A tryptophan on a β-strand marks the binding site of this PilZ domain-containing protein from Sphingomonas. Beside it a leucine extends the nonpolar surface, and arginines on the surrounding strands and loops supply positive charge.

The target sequence is: MFAARVQPERRQSERDEVFYRTRASAVGLGSFSAQVVNISANGFMARTEAEVAIGQTLSIRLPVIGEVKAEVRWSLGGRIGCQFVRMIDLASYLELLGTLLKEAR

The starting design is a helical minibinder of 79 residues: QEEFSLEESLNFVQEMAKQLGDEEALAFVEEAREKGDEEALGVLNDFMNEVESAGFEMTEEYQKRLLRNAIERYKELVQ

Folding the sequences together gives this model.
Amino acid sequence: MFAARVQPERRQSERDEVFYRTRASAVGLGSFSAQVVNISANGFMARTEAEVAIGQTLSIRLPVIGEVKAEVRWSLGGRIGCQFVRMIDLASYLELLGTLLKEAR
Amino acid sequence: QEEFSLEESLNFVQEMAKQLGDEEALAFVEEAREKGDEEALGVLNDFMNEVESAGFEMTEEYQKRLLRNAIERYKELVQ
């Protein structure tokens, strides 16, 4: 029996851990800070003090690809899980991830 | 992995329990808050870090499972 830890292959295909501070915006909320703490080609989780609602669309500024839209799927305790409206293509995602990991300090 | 205060962790569990409509979890938070038990901090920090590693795909069912596991572990520690 193998340990209950997430296997490397499942982790590689799901999420990458980052720490990237940026700006986001949403209708009715203006511009606000968000710290992205994990990301994949399909979405991300971020910390923010902004009170965004489930289902709300936000724009978030990311390196390489610029401002992209995402929908808030869950919101708990200053954390939001967001799905990109359009999945980031894999080539762009790898370039984005490389940049995020160099700047995650 | 981050360290969270007992109050921060309990506030987060309370918010999750409210969103899920989990009355047992809400009662647990009130009891734990009244006791102020630092022994629970490790369990609650593990829970917080599991949430921090979750993605947008985190379902209600997964949230319920995380919450139940944390409560059960806490009860084993202090009871």

All structures here are computed, and every verdict on binding is a prediction drawn from a modelled interface rather than a measurement.

The tryptophan is the target's W74, and the leucine is L76. In the starting complex, F12, M16 and Q19 of binder helix 1 gather around L76, while E52 of helix 3 pairs with the target's R47 and R79. The binder loop after helix 3 lies against the strands, where its G55 and M58 meet W74. Each design below is made from, and compared with, the best one so far, called the parent.

The first design changes S to G at position 53, in helix 3, and is predicted to be tolerated. The serine only grazes the target's R11, R15 and N38, so removing its side chain sacrifices little. Glycine makes a backbone hydrogen bond to R15 without a clear net gain, and the starting design remains the parent.

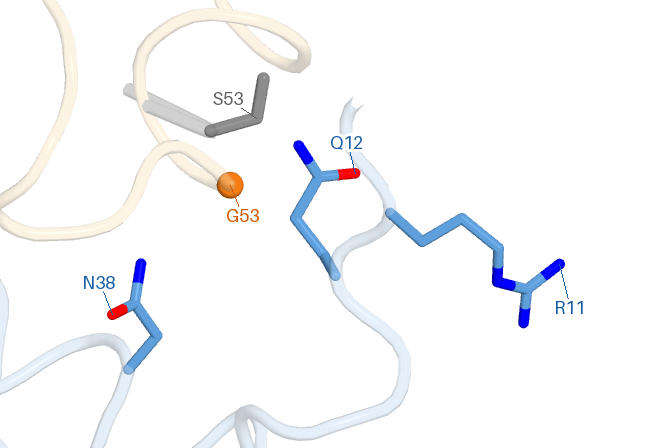
S to G at position 53, with the old side chain in gray, the new residue in orange and the target's R11, Q12 and N38 in blue. Here and below, any dashes link polar atoms that lie close in one sampled model; the text counts only contacts that most of the models share.

Combining M to Y at position 48 with A to Q at position 54 is predicted to be severely damaging. In the parent's helix 3, M48 brushes the target's R79, and the backbone of A54 hydrogen bonds to the target's N38. The variant cannot be placed reliably on the target. Added bulk may be responsible, but neither substitution can be singled out.

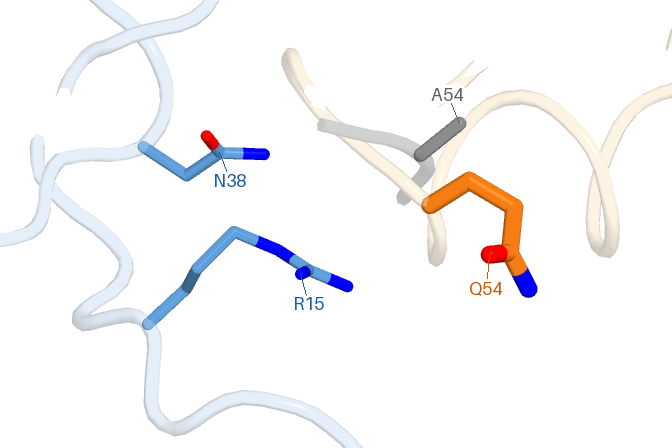
A to Q at position 54, shown with the target's R15 and N38.

A change of E to N at position 52 is predicted to be damaging. Asparagine preserves the backbone hydrogen bond to the target's N38 and the packing against M45. Being neutral, however, it replaces the salt bridges to R47 and R79 with a hydrogen bond to R79, and the binder's A54 also loses its bond to N38. These arginines appear to favor the charge and reach of glutamate.

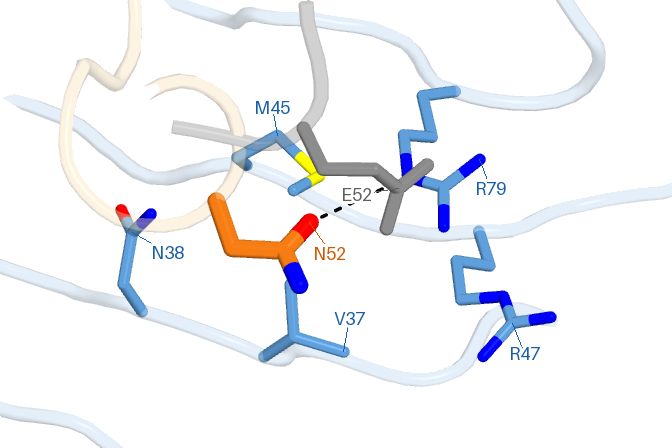
E to N at position 52, among the target's N38, M45, R47 and R79.

In the binder loop, F to G at position 56 is predicted to be damaging. The phenylalanine ring covers a target patch formed by N42, G43, R73, G81, C82 and Q83. Glycine has no side chain to put there, which plausibly explains why the model finds no dependable binding arrangement.

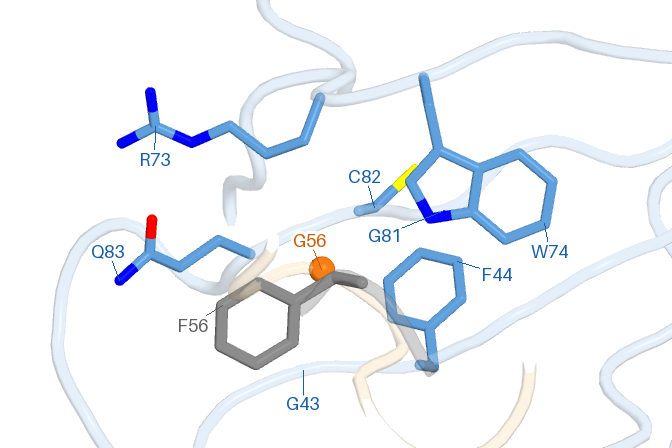
F to G at position 56, with target residues including G43, R73, G81, C82 and Q83.

The next design pairs S to E at position 53 with E to D at position 57, and the prediction is that it is damaging. The shorter acid at loop position 57 retains the salt bridge to the target's R15, but the new E53 lies near the target's E17, where repulsion is likely. The binder's A54 also switches its backbone bond from N38 to R15, and its F56 loses contact with R73. Either substitution could contribute to the loss.

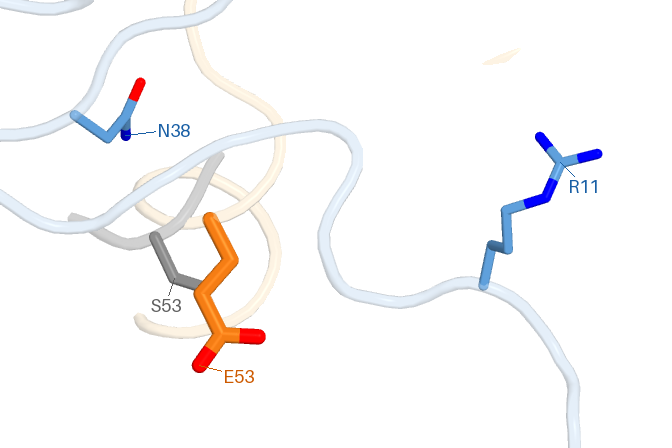
S to E at position 53, beside the target's R11 and N38.

Near the binder's N terminus, E to Q at position 2 is predicted to be tolerated. A salt bridge with the target's R47 becomes a hydrogen bond, with little overall effect. A charge pair on a loose chain end often contributes less than one held in the body of an interface, as may be the case here. The parent is unchanged.

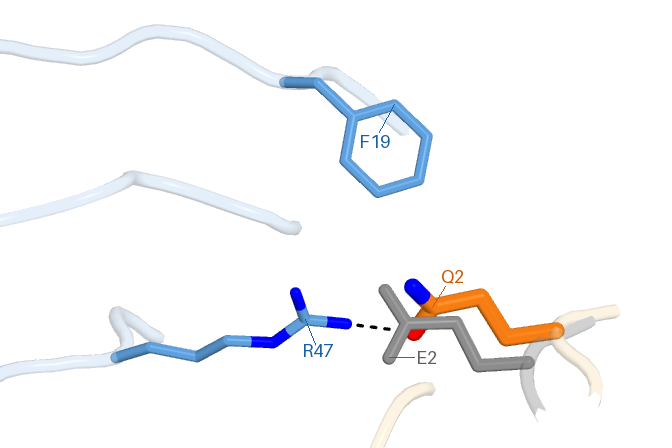
E to Q at position 2, with the target's F19 and R47.

Together, A to Y at position 54 and Y to D at position 62 are predicted to be advantageous. At the end of helix 3, Y54 keeps the backbone bond to the target's N38 and adds packing against R10 and R11, whose long side chains offer a good surface for an aromatic ring. In helix 4, a tyrosine with no steady partner gives way to an aspartate at the edge of R10. Both packing and charge may help, though their shares are unknown. This design becomes the parent.

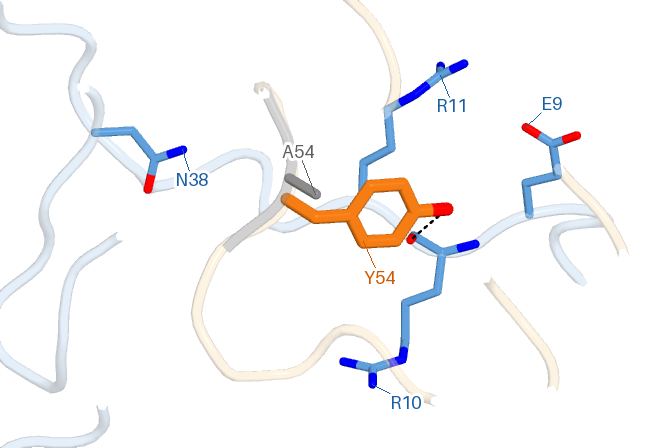
A to Y at position 54, shown with the target's E9, R10, R11 and N38.

A design carrying E to K at position 2 and F to D at position 56 is predicted to be advantageous. K2 puts a positive charge near the target's R47 in place of a salt bridge, which seems unlikely to help. D56 gives up the ring's contacts with the target's N42, R73 and G81, but fits against G43, C82 and Q83 and forms a salt bridge to R15. A patch that accepts an aromatic ring can evidently accept a small acid when an arginine is within reach. Both substitutions are carried forward.

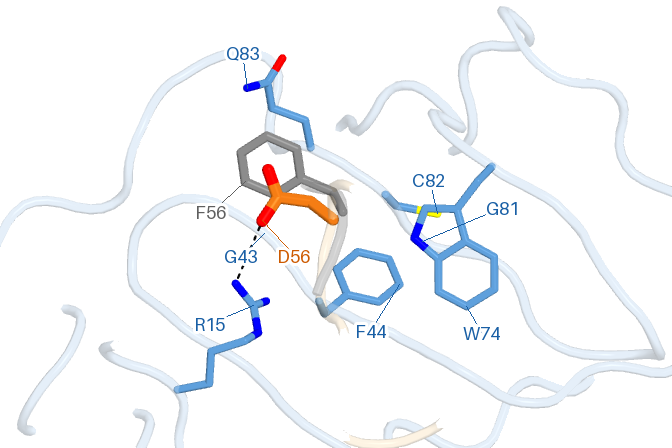
F to D at position 56, with target residues including R15, G43, C82 and Q83.

Within helix 3, V to A at position 51 is predicted to be advantageous. Neither residue makes steady contact with the target, so the effect appears indirect. The binder's E8 gains a salt bridge to R47 and packing against R79, and its F12 moves from G77 to W74. Meanwhile the target's R47 loses both its bridge to the binder's E52 and its unfavorable proximity to K2. A smaller side chain may let the helices settle differently, presenting helix 1 more effectively. A51 joins the parent.

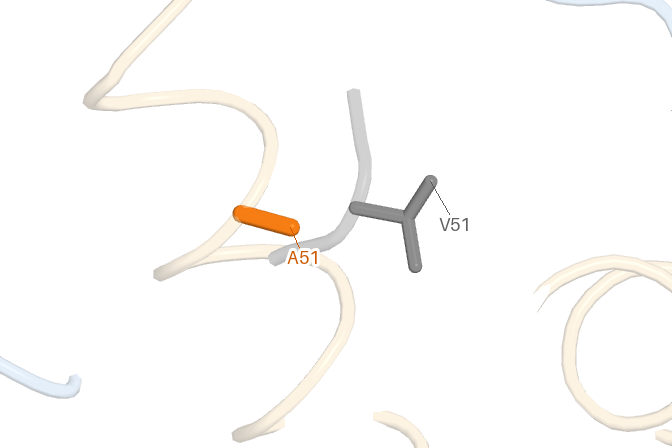
V to A at position 51, with no target residue near enough to be drawn.

Changing Y to F at position 54 along with R to E at position 65 is predicted to be tolerated. In this parent, Y54 rests against the target's Q12, whereas F54 only skims R15. In helix 4, E65 loses the packing and salt bridge that R65 makes with the target's E9, while the binder's E15 gains contact with G77. The lost interactions seem dispensable or compensated, but with no clear gain the parent stays.

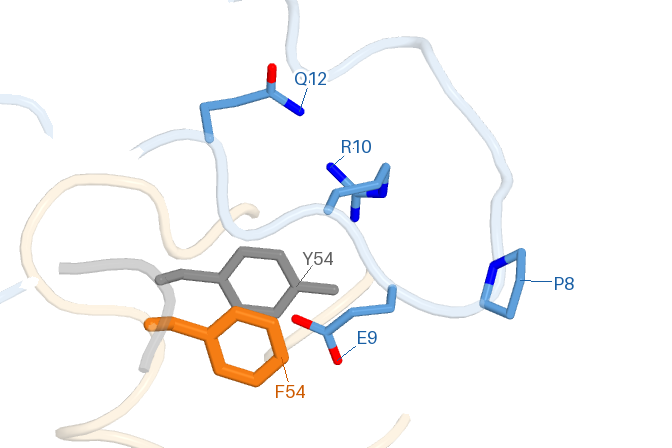
Y to F at position 54, near the target's P8, E9, R10 and Q12.

The substitution of L to V at position 41 is predicted to be neutral. This helix 3 position has no lasting contact with the target in either form, and the smaller hydrophobic side chain apparently serves about as well. The parent keeps its leucine.

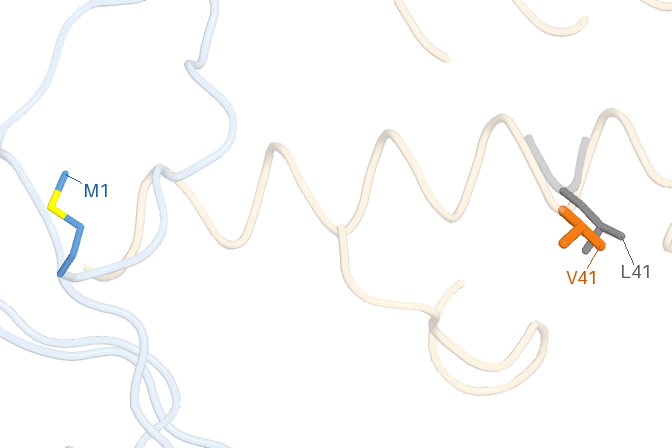
L to V at position 41, shown with the target's M1.

On its own, D to G at position 56 is predicted to be severely damaging. The parent's aspartate pairs with the target's R15, hydrogen bonds to the backbone of F44 and sits against G43, G81 and C82. Glycine leaves only glancing contacts, and a new hydrogen bond from the binder's E57 to N42 does not make up the difference. As with the earlier removal of phenylalanine, leaving this patch empty appears costly.

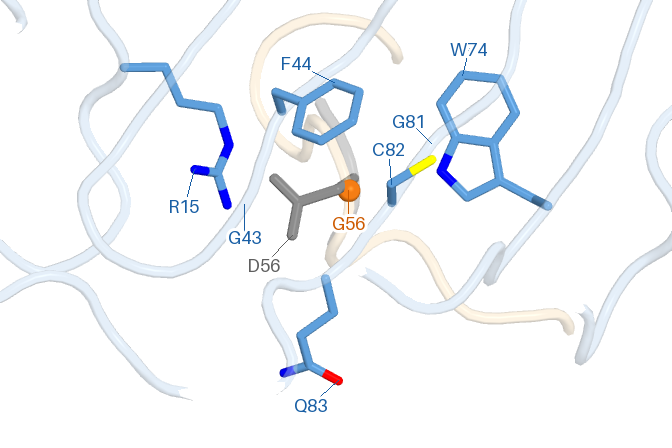
D to G at position 56, with target residues including R15, G43, F44, G81 and C82.

Reverting D to F at position 56 is predicted to be damaging. The ring covers the target's N42, G43 and G81 to Q83, and its backbone bonds to W74, but the links to R15 and F44 disappear. The binder's S53 gains a backbone bond to R15, while its E8 loses packing with R79 and its E57 a hydrogen bond to S13. This design isolates position 56: in the present parent, filling the patch seems to help, and filling it with a matching polar group helps more.

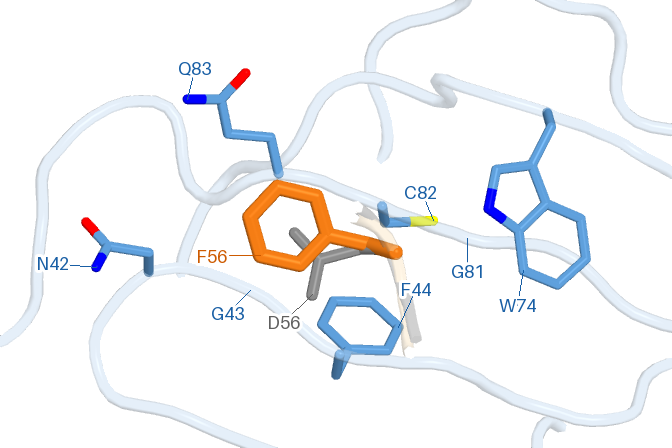
D to F at position 56, with target residues including N42, G43, W74, C82 and Q83.

When E to R at position 8 accompanies E to T at position 50, the result is predicted to be severely damaging. E8, in helix 1, bridges to the target's R47 and R79, and arginine instead brings a like charge up to R47. T50, in helix 3, gains a contact with the target's E9, and other contacts form nearby, but the binder's F12 loses W74 and its D56 loses the bond to F44. Charge reversal is the likelier cause, although it is not tested alone.

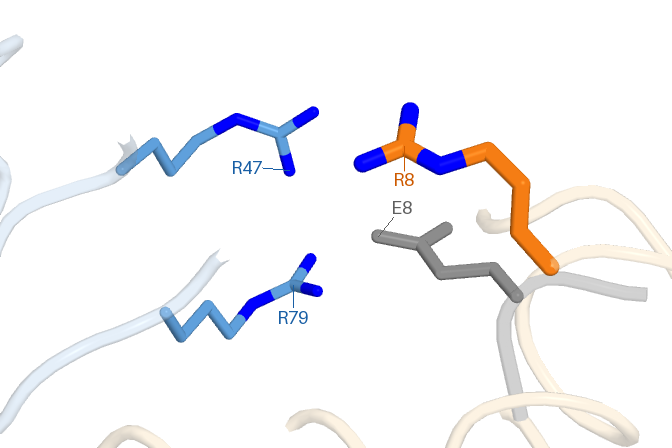
E to R at position 8, beside the target's R47 and R79.

A double substitution in the loop, D to G at position 56 and M to P at position 58, is predicted to be highly damaging. No trustworthy complex emerges. Glycine removes the aspartate's interactions, and proline restricts the backbone where methionine lay against the target's W74. Since G56 alone is already very costly, the effect of proline cannot be judged separately.

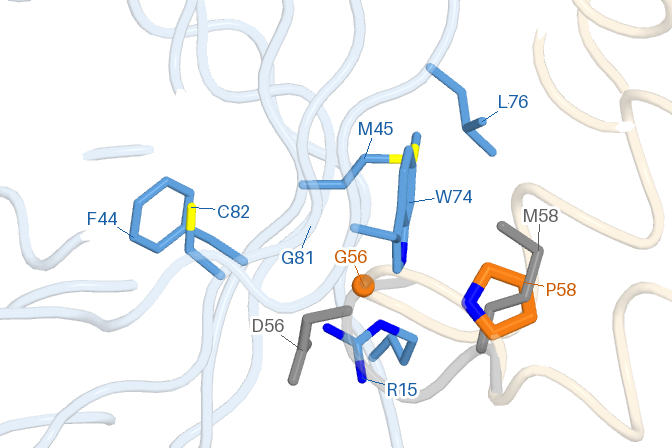
D to G at position 56 and M to P at position 58, laid onto the parent's pose, with target residues including R15, F44, W74 and L76.

The single substitution M to Y at position 58 is predicted to be severely damaging. Tyrosine still contacts the target's W74, but the binder's F12 retreats from W74 to G77, and its E8 loses the bridge to R47 and the packing with R79. The binder's E52 and K2 return to R47. This undoes the rearrangement that came with A51, suggesting that flexible methionine lets helix 1 share the tryptophan while a rigid ring does not.

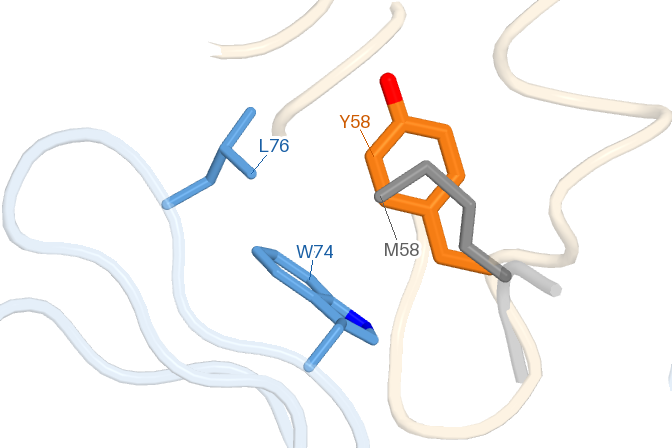
M to Y at position 58, shown with the target's W74 and L76.

Introducing M to R at position 16 and T to I at position 59 is predicted to be strongly damaging. M16 belongs to the helix 1 cluster around the target's L76, whereas T59, in the loop, only brushes the target's R10. Placing a charge against leucine is a plausible cause, but the variant's position on the target is too uncertain to show this, and isoleucine may contribute.

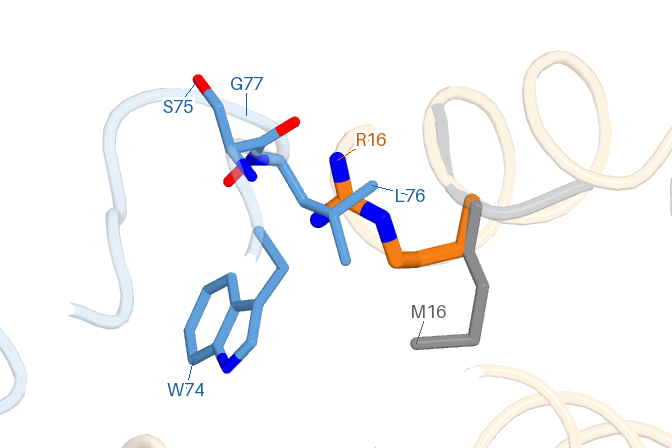
M to R at position 16, laid onto the parent's pose, with the target's W74, S75, L76 and G77.

In helix 3, M to E at position 48 together with E to M at position 50 is predicted to be severely damaging. The parent's M48 makes only slight contact with the target's R79, and its E50 has no steady partner, yet the variant has no well-defined bound pose. The contacts do not explain this result. Both designs that replace M48 fare very poorly, which hints at a structural role, though each carries a second substitution.

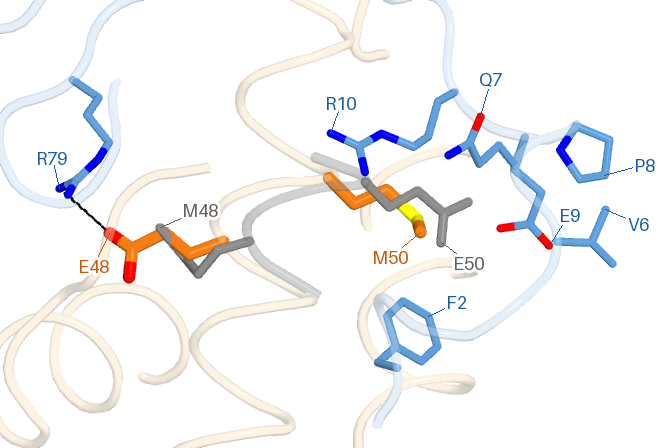
M to E at position 48 and E to M at position 50, with target residues including P8, E9, R10 and R79.

The best design overall is the parent formed by V to A at position 51. It carries K2, A51, Y54, D56 and D62, has a confidently modelled interface, and is predicted to bind far better than the starting design.

Its sequence is: QKEFSLEESLNFVQEMAKQLGDEEALAFVEEAREKGDEEALGVLNDFMNEAESYGDEMTEEDQKRLLRNAIERYKELVQ

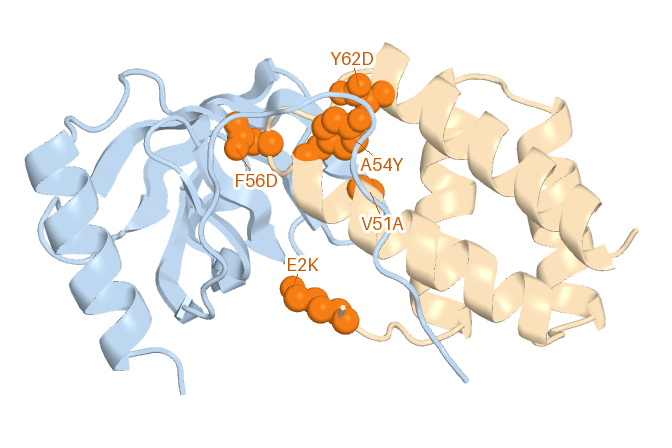
The whole final complex, with the target in pale blue, the binder in pale orange and the side chains that differ from the start as orange spheres.

The predictions favor a binder that covers the target's W74 and L76 with nonpolar side chains and meets the surrounding arginines with acids. On the binder, F12, M16 and a flexible M58 supply the cover, while Q19 hydrogen bonds to the backbone of the target's S75 and the backbone of G55 bonds to W74. Glutamates at positions 8 and 52 serve the target's R47 and R79. Position 56 does best with aspartate, which reaches the target's R15 and the backbone of F44, less well with phenylalanine, and worst with glycine. Away from the contact surface, alanine is favored over valine at position 51. The binder's Y54 and D62, favored as a pair, engage the target's N-terminal loop.

The predictions leave some freedom at binder positions 2 and 41, and allow glycine at 53 or the pairing of F54 with E65. They disfavor emptying position 56, replacing the acid at 52 with asparagine, or putting tyrosine at 58. Paired substitutions add more tentative warnings against positive charge at 8 or 16, an acid at 53 near the target's E17, and the replacement of the binder's M48.